How can a small protein grip a surface where greasy side chains lie among acids and amides? It must cover the nonpolar atoms without stranding polar groups away from water. That is the problem at this largely helical site on ATP synthase subunit delta from Vibrio vulnificus.

Target sequence: MADFTTIARPYAKAAFDFAVEKGQLDQWGQMLSFAAEVAQNEQISELLSGSMSADKLAELFIAICGEQVDEFGQNLLKVMAENGRLAALPDVCTLFFVLKKEHEKEIDVEVISATELSDEQCANISQKLEQRLERKVKLNCSVDEALLGGVIIRAGDLVIDNSARGRLNRLSDALQS

Starting 63-residue minibinder: SEEFPKRKLSEMVELAEEDKFNEEDVKEGKKYVKELEKSDSLRAKVYINIFKLLFKMYEEKNQ

Predicted structure:
């Protein structure tokens, strides 16, 4: 009957986007885990299916969560209560952790250089890529002397070709046009 | 552990709101809290917080 995944998705996305913006993914994971446990408690779940008003449910949930949930988590609980969606909290928590796990996933990055890169060069590349992609990266470095100089970086759909070979090919194409 | 309280949460909240949650109920609740504090589970923490809420409601009406 109720599609809890569809109901939960906007709340999980909102919490996730906020948590990323504030650098609070671990804190939000803990808050949502506790709130989900409250919603799953057999005593509380009976109230969620009963006739208690949205205002009372919100007040009760926030009071039970206490110090386990901060001001921002309390605001989420209030909004969910107003919309009659507190029963979806377990699904919100599950979806939040799916989003968090994917966000923290390492991205394999292929780095091809004309000459062997130093540890410092690899660290700089890794740092810049992590800032650009907002993900952890794992560099797989290899050497291809045919590049004539520079590097090629491949991270999923992102390709950066600053090799001398690439520059020469682009110049050759432009002269033949 | 033994069984959690058999009285429904709705009944306990109702008693506390109607000033019928008495000193004996608080003493019994505190025994449950002491047993629950032996557990690290989230379920136990939720019940502890439920009882603490009821104790707070009692204190506010009798202070």
């Amino acid at each position: 009957m109720a599609d809890f995944t569809t109901i939960a998705r906007p709340y999980a996305k909102a919490a996730f986007d906020f948590a990323v913006e504030k650098g609070q993914l671990d804190q939000w994971g803990q808050m949502l885990s506790f709130a989900a446990e409250v919603a799953q408690n057999e005593q509380i779940s009976e109230l969620l299916s009963g006739s208690m008003s949205a205002d009372k449910l919100a007040e009760l949930f926030i009071a039970i969560c206490g110090e386990q949930v901060d001001e921002f988590g309390q605001n989420l609980l209030k909004v969910m209560a107003e919309n009659g969606r507190l029963a979806a909290l377990p699904d919100v928590c599950t979806l939040f952790f799916v989003l968090k796990k994917e966000h923290e996933k390492e991205i394999d990055v292929e780095v091809i250089s004309a000459t062997e890169l130093s540890d410092e060069q690899c660290a700089n590349i890794s740092q810049k890529l992590e800032q650009r992609l907002e993900r952890k990266v794992k560099l797989n470095c290899s050497v291809d002397e045919a590049l004539l100089g520079g590097v090629i970086i491949r991270a999923g759909d992102l390709v950066i070709d600053n090799s001398a070979r690439g520059r020469l090919n682009r110049l050759s194409d432009a002269l033949q046009s | 552990s033994e069984e959690f309280p058999k009285r429904k949460l709705s009944e306990m909240v109702e008693l506390a709101e109607e000033d019928k949650f008495n000193e004996e109920d608080v003493k019994e609740g505190k025994k449950y809290v002491k047993e629950l504090e032996k557990s690290d589970s989230l379920r136990a923490k939720v019940y502890i917080n439920i009882f603490k809420l009821l104790f707070k409601m009692y204190e506010e009406k009798n202070q």

All structures and binding effects here are computed, not measured. Each variant is made from the incumbent, the best design so far, and its mutations are kept only if it improves on that design. Residues belong to the binder unless marked as the target's.

## E17K

In helix 1, E17 forms a salt bridge with target K56. Is E17K a predicted upgrade over the starting design?

Yes, and it becomes the incumbent. K17 has no lasting partner. K6 now meets target E42, while K8 loses its bridge to target E46 and L9 loses some contacts. These shifts do not readily explain the gain.

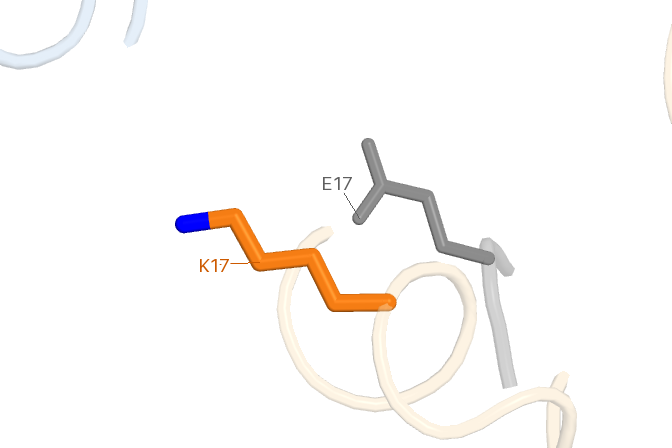
E17K, with the old binder overlaid on the new pose; close-ups show old side chains gray, new ones orange and any target residues blue. These views use one predicted model apiece and draw its polar contacts as dashes; the text goes by what most predictions agree on, which may be fewer bonds.

## L42T, Y47K, L53F

In helix 3, L42 touches target S33 and E37, Y47 hydrogen-bonds to target E42, and L53 touches target A63. Is this variant predicted to be better, worse or tied?

Far worse. T42 meets target F34 and E37, and F53 adds target L60, but K47 only grazes target N41 and R43's bridge to target E42 disappears. Losing polar bonds to that acid may be the cost.

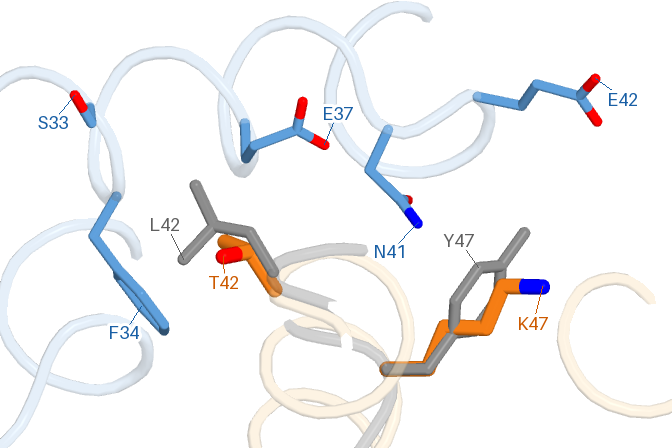
L42T and Y47K beside target S33, F34, E37, N41 and E42.

## K45Q

K45, in helix 3, brushes target F34. How does K45Q compare with the incumbent in predicted affinity?

It matches it closely and is not kept. Glutamine rests more fully against target F34, without evident benefit.

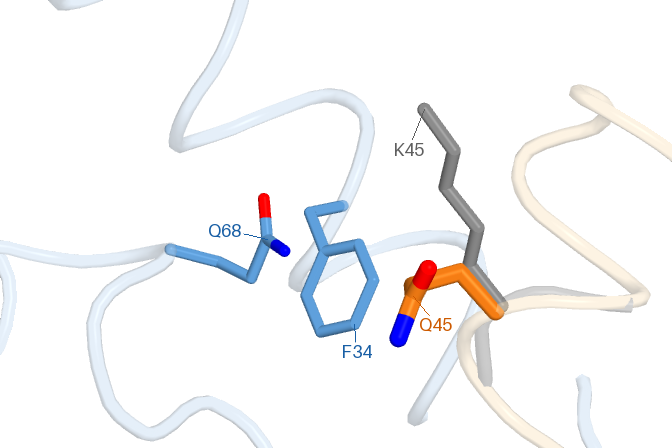
K45Q near target F34 and Q68.

## I50T

I50, in helix 3, lies against target N41, I44 and I64. Does I50T disrupt the modelled association?

No, it is about unchanged. The smaller, more polar threonine retains only target I44, and contacts with target E42 vanish. New helix 1 contacts with target E46 and L47 may compensate.

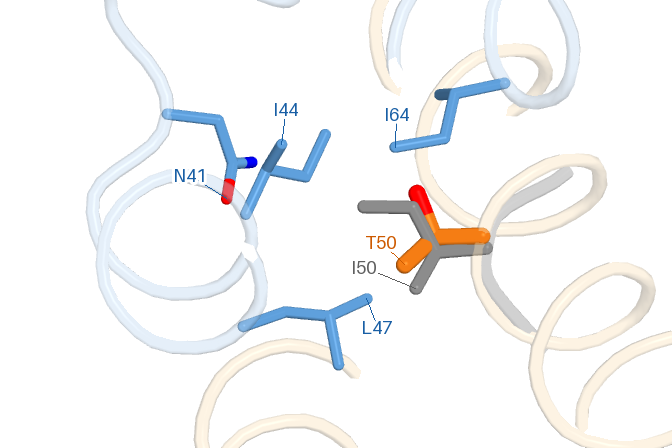
I50T among target N41, I44, L47 and I64.

## E18Q, K45Q, F55I

E18 (helix 1) and F55 (helix 3) have no regular target partners, and K45 grazes target F34. Does this variant show enhanced predicted affinity?

Yes, and all three mutations carry forward. Q45 settles against target F34 and V13 reaches target Q43, while Q18 and I55 remain unengaged. Since K45Q alone ties, the source of the gain is unclear.

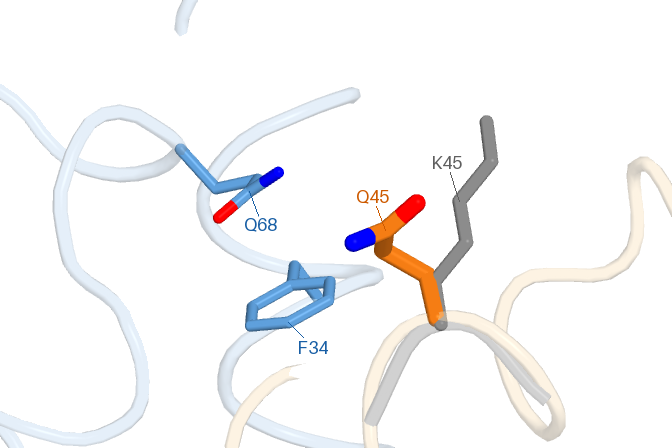
K45Q beside target F34 and Q68.

## R43N

R43, in helix 3, forms a salt bridge with target E42. Which way does predicted binding move with R43N?

Downward. N43 merely brushes target E37, and V13 leaves target Q43, although Y47 gains a hydrogen bond to target N41. A short, neutral amide probably cannot replace arginine's reach and charge.

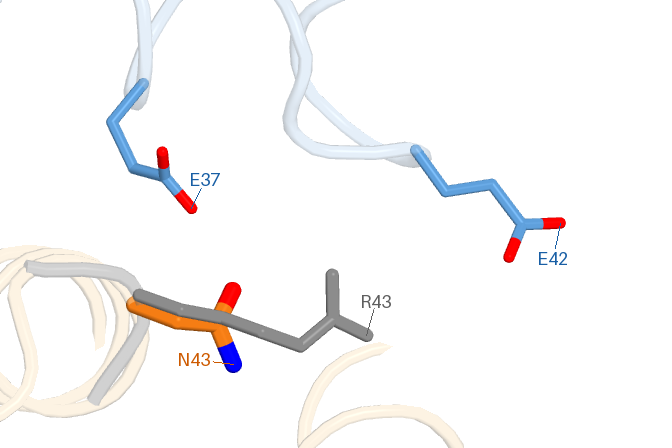
R43N with target E37 and E42.

## K6E, V13L, R43H

In helix 1, K6 touches target E42 and V13 touches target Q43, while R43 in helix 3 bridges to target E42. Is this variant a predicted upgrade?

No, it is a large downgrade. L13 keeps target Q43, but E6 only skims that residue and H43 loses the bridge. Removing positive charge near an acid is a plausible cause.

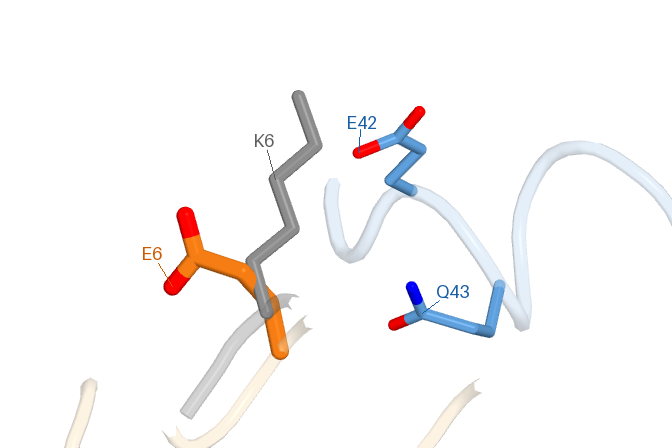
K6E near target E42 and Q43.

## R43H

Here only R43, the salt-bridge partner of target E42, changes. Is R43H computed to be better, worse or tied?

Far worse, so this mutation suffices for a large loss. H43 hydrogen-bonds to target E37, and V13 leaves target Q43. Histidine, shorter and mostly uncharged, seems a poor substitute in the ion pair.

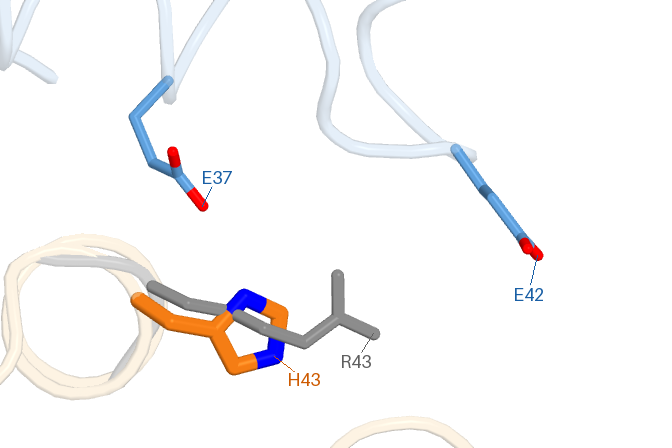
R43H with target E37 and E42.

## L42M, Q45L, Y47F

L42 touches target S33, Q45 touches target F34, and Y47 hydrogen-bonds to target E42. How does this variant's predicted affinity compare?

It falls far short of the incumbent's. M42 and L45 broaden their contacts, but F47 only brushes target N41. The missing tyrosine hydroxyl may matter, though its effect is not isolated.

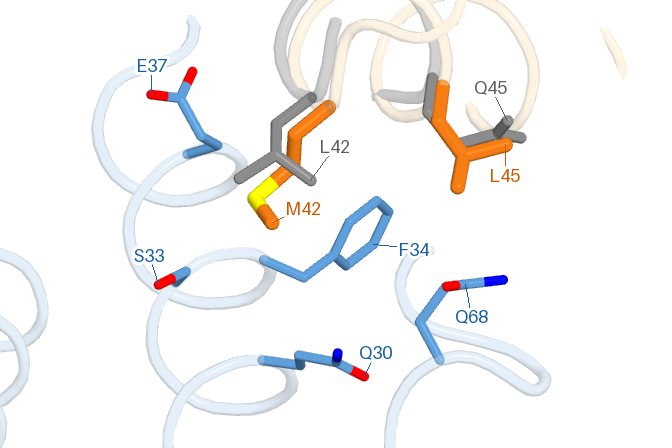
L42M and Q45L beside target S33, F34, E37 and Q68.

## Q45K, N49R, L53A

Q45 and L53 touch target F34 and A63, respectively. Between them, N49 hydrogen-bonds to target Q68 and the backbone of target I64. Do these mutations disrupt the modelled association?

Yes, severely, and no reliable bound arrangement emerges. Arginine may be too long for asparagine's bonds, and alanine offers less nonpolar surface than leucine.

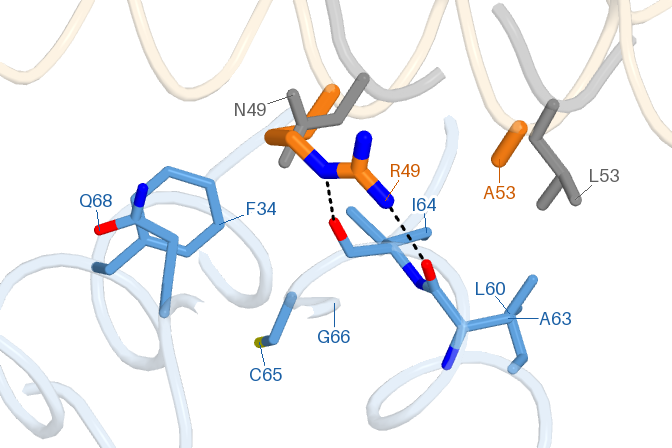
N49R and L53A near target F34, A63, I64 and Q68.

## V46E

V46, in helix 3, nestles among target F34, E37, V38 and N41. Does V46E enhance predicted affinity?

No, it is greatly diminished, and the binder cannot be placed with confidence. Glutamate would probably bury a charge against nonpolar side chains, close to the like charge of target E37.

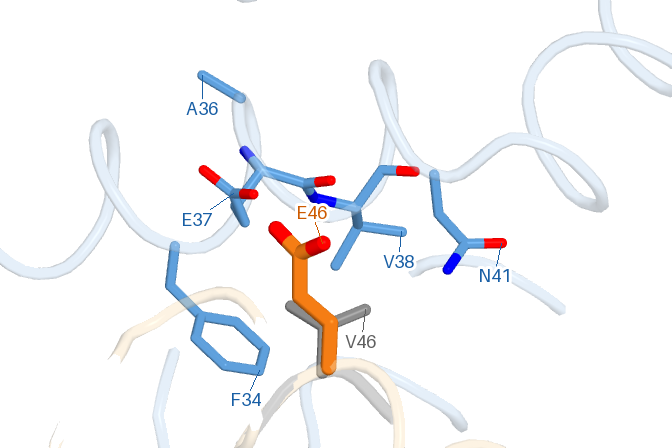
V46E overlaid on the earlier pose, amid target F34, E37, V38 and N41.

## L9N, L42M, Q45S

L9 (helix 1), L42 and Q45 touch target Q43, S33 and F34, respectively. Where do these mutations take predicted binding?

Sharply downward. M42 adds target F34 and E37, but N9 and S45 scarcely reach their partners and K6 leaves target E42. These small polar replacements may cover the surface poorly.

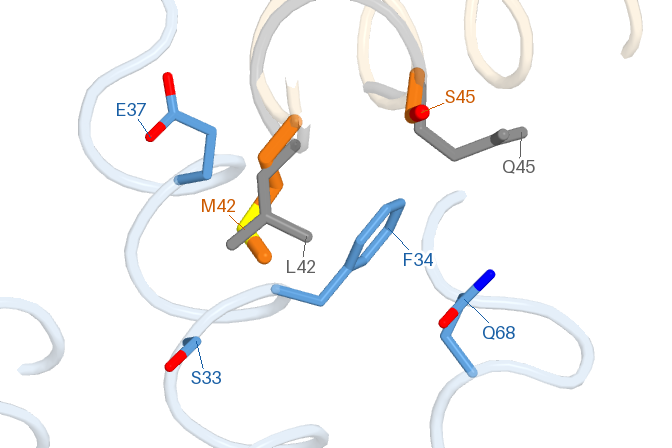
L42M and Q45S beside target S33, F34, E37 and Q68.

## A16H, Y47K, M57F

A16 (helix 1) and M57 (helix 3) lack lasting target contacts, whereas Y47 hydrogen-bonds to target E42. Is this variant an expected upgrade?

No, it is a steep downgrade. H16 and F57 stay unengaged, while K47 and K6 lose target E42. Tyrosine's removal is again a suspect, though the other mutations could affect the fold.

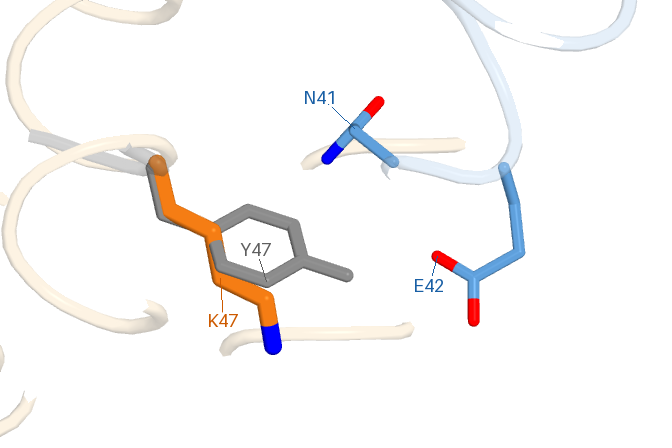
Y47K near target N41 and E42.

## L42D, R43Q, Q45D

L42 and Q45 touch target S33 and F34, and R43 pairs with target E42. Is the prediction for this variant better, worse or a tie?

Far worse, with no dependable model of the complex. Adding acids while removing arginine probably invites repulsion from target E37 and E42.

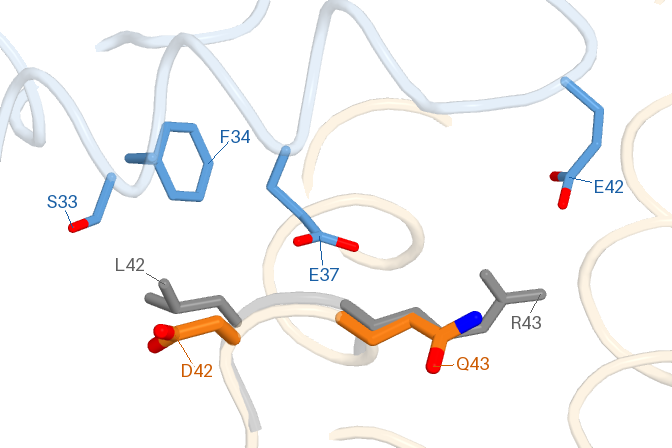
L42D and R43Q overlaid on the earlier pose, with target S33, F34, E37 and E42.

## L9H, S10L, Q45K

L9 rests on target Q43, which neighbouring S10 grazes, and Q45 rests on target F34. How does this variant compare in computed affinity?

It falls far below the incumbent. L10 gains contact with target Q43 and R43 gains a bridge to target E37, but H9 and K45 make only glancing contacts. That looser fit may outweigh the gains.

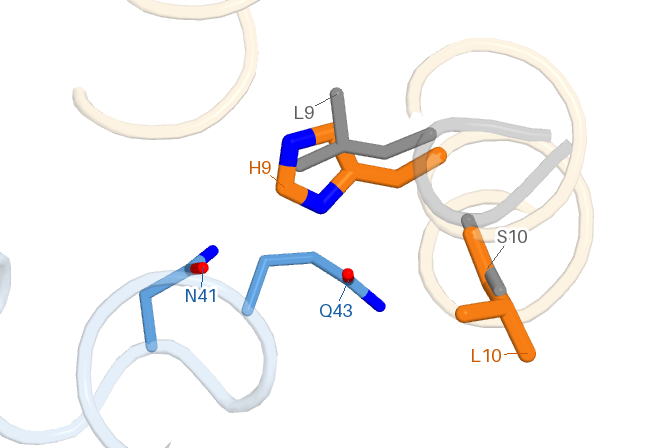
L9H and S10L beside target N41 and Q43.

## S10M, Q45G, I50L

S10 skims target Q43, Q45 touches target F34, and I50 meets target I44 and I64. Do these mutations disrupt the predicted association?

Yes, badly, leaving the binder's placement uncertain. Glycine may destabilize helix 3, but the mutations' effects cannot be separated.

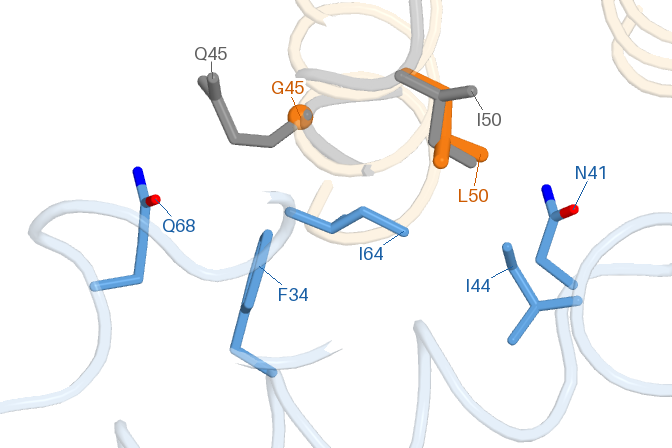
I50L and Q45G overlaid on the earlier pose, with target F34, I44 and I64.

## K6M

K6 leans against target E42. Does K6M enhance predicted affinity?

No, it is comparable. M6 has no stable partner and L9 leaves target Q43, but S10 and E14 gain hydrogen bonds to that glutamine, perhaps offsetting the losses.

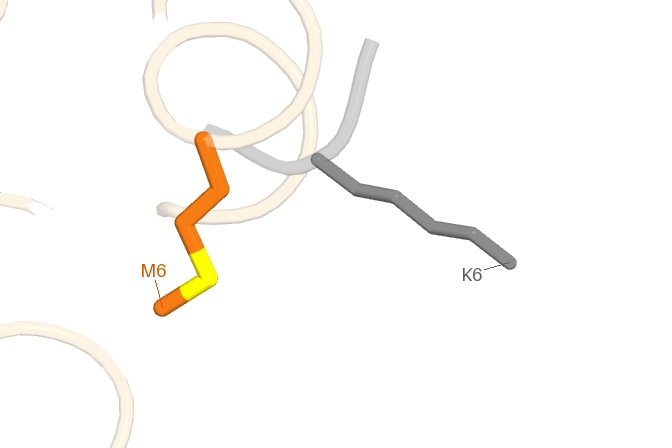
K6M, with the old binder overlaid on the new pose.

## L53Y

L53 sits against target A63. Which direction does predicted binding move with L53Y?

Downward. Y53 keeps target A63 and adds target L60 and I64, so contacts alone do not explain the loss. Its rigid ring and polar hydroxyl may suit this nonpolar patch less well.

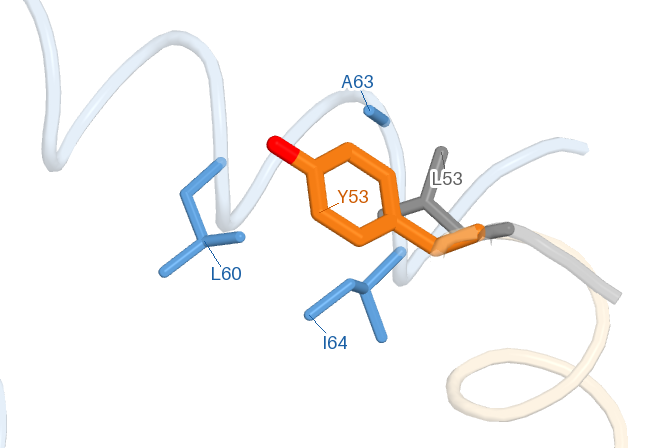
L53Y against target L60, A63 and I64.

## What the predictions favor

The best design carries E17K, E18Q, K45Q and F55I. Its modelled interface is confident, and it is predicted to bind far better than the start, although only Q45 among the new residues steadily touches the target.

Final sequence: SEEFPKRKLSEMVELAKQDKFNEEDVKEGKKYVKELEKSDSLRAQVYINIFKLLIKMYEEKNQ

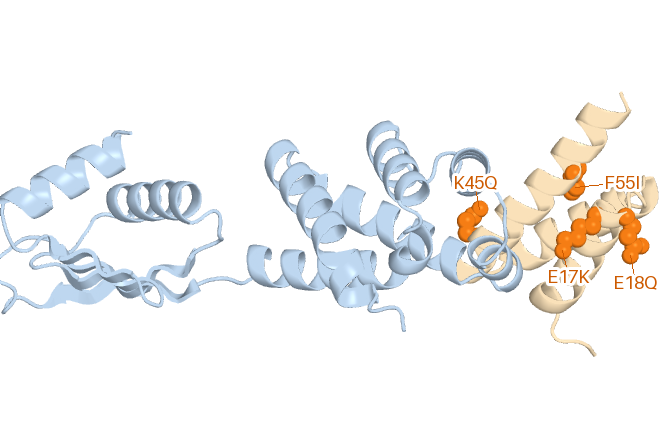
The final complex, with the target pale blue, the binder pale orange and side chains changed from the start as orange spheres.

The predictions favor an interface carried by helix 3. The clearest preferences are a compact nonpolar side chain at 46, against target F34 and V38, and arginine at 43 for target E42. Leucine at 53 is preferred to tyrosine. Combined mutations suggest, less firmly, keeping Y47 and N49 for their hydrogen bonds and leucines at 9 and 42 for packing. Position 45 accepts lysine or glutamine, 50 tolerates threonine, and 6 tolerates methionine.

The predictions disfavor an acid at 46, shorter neutral residues at 43 and, more tentatively, acids at 42 and 45 or glycine within helix 3. Added contact alone does not reliably improve predicted binding.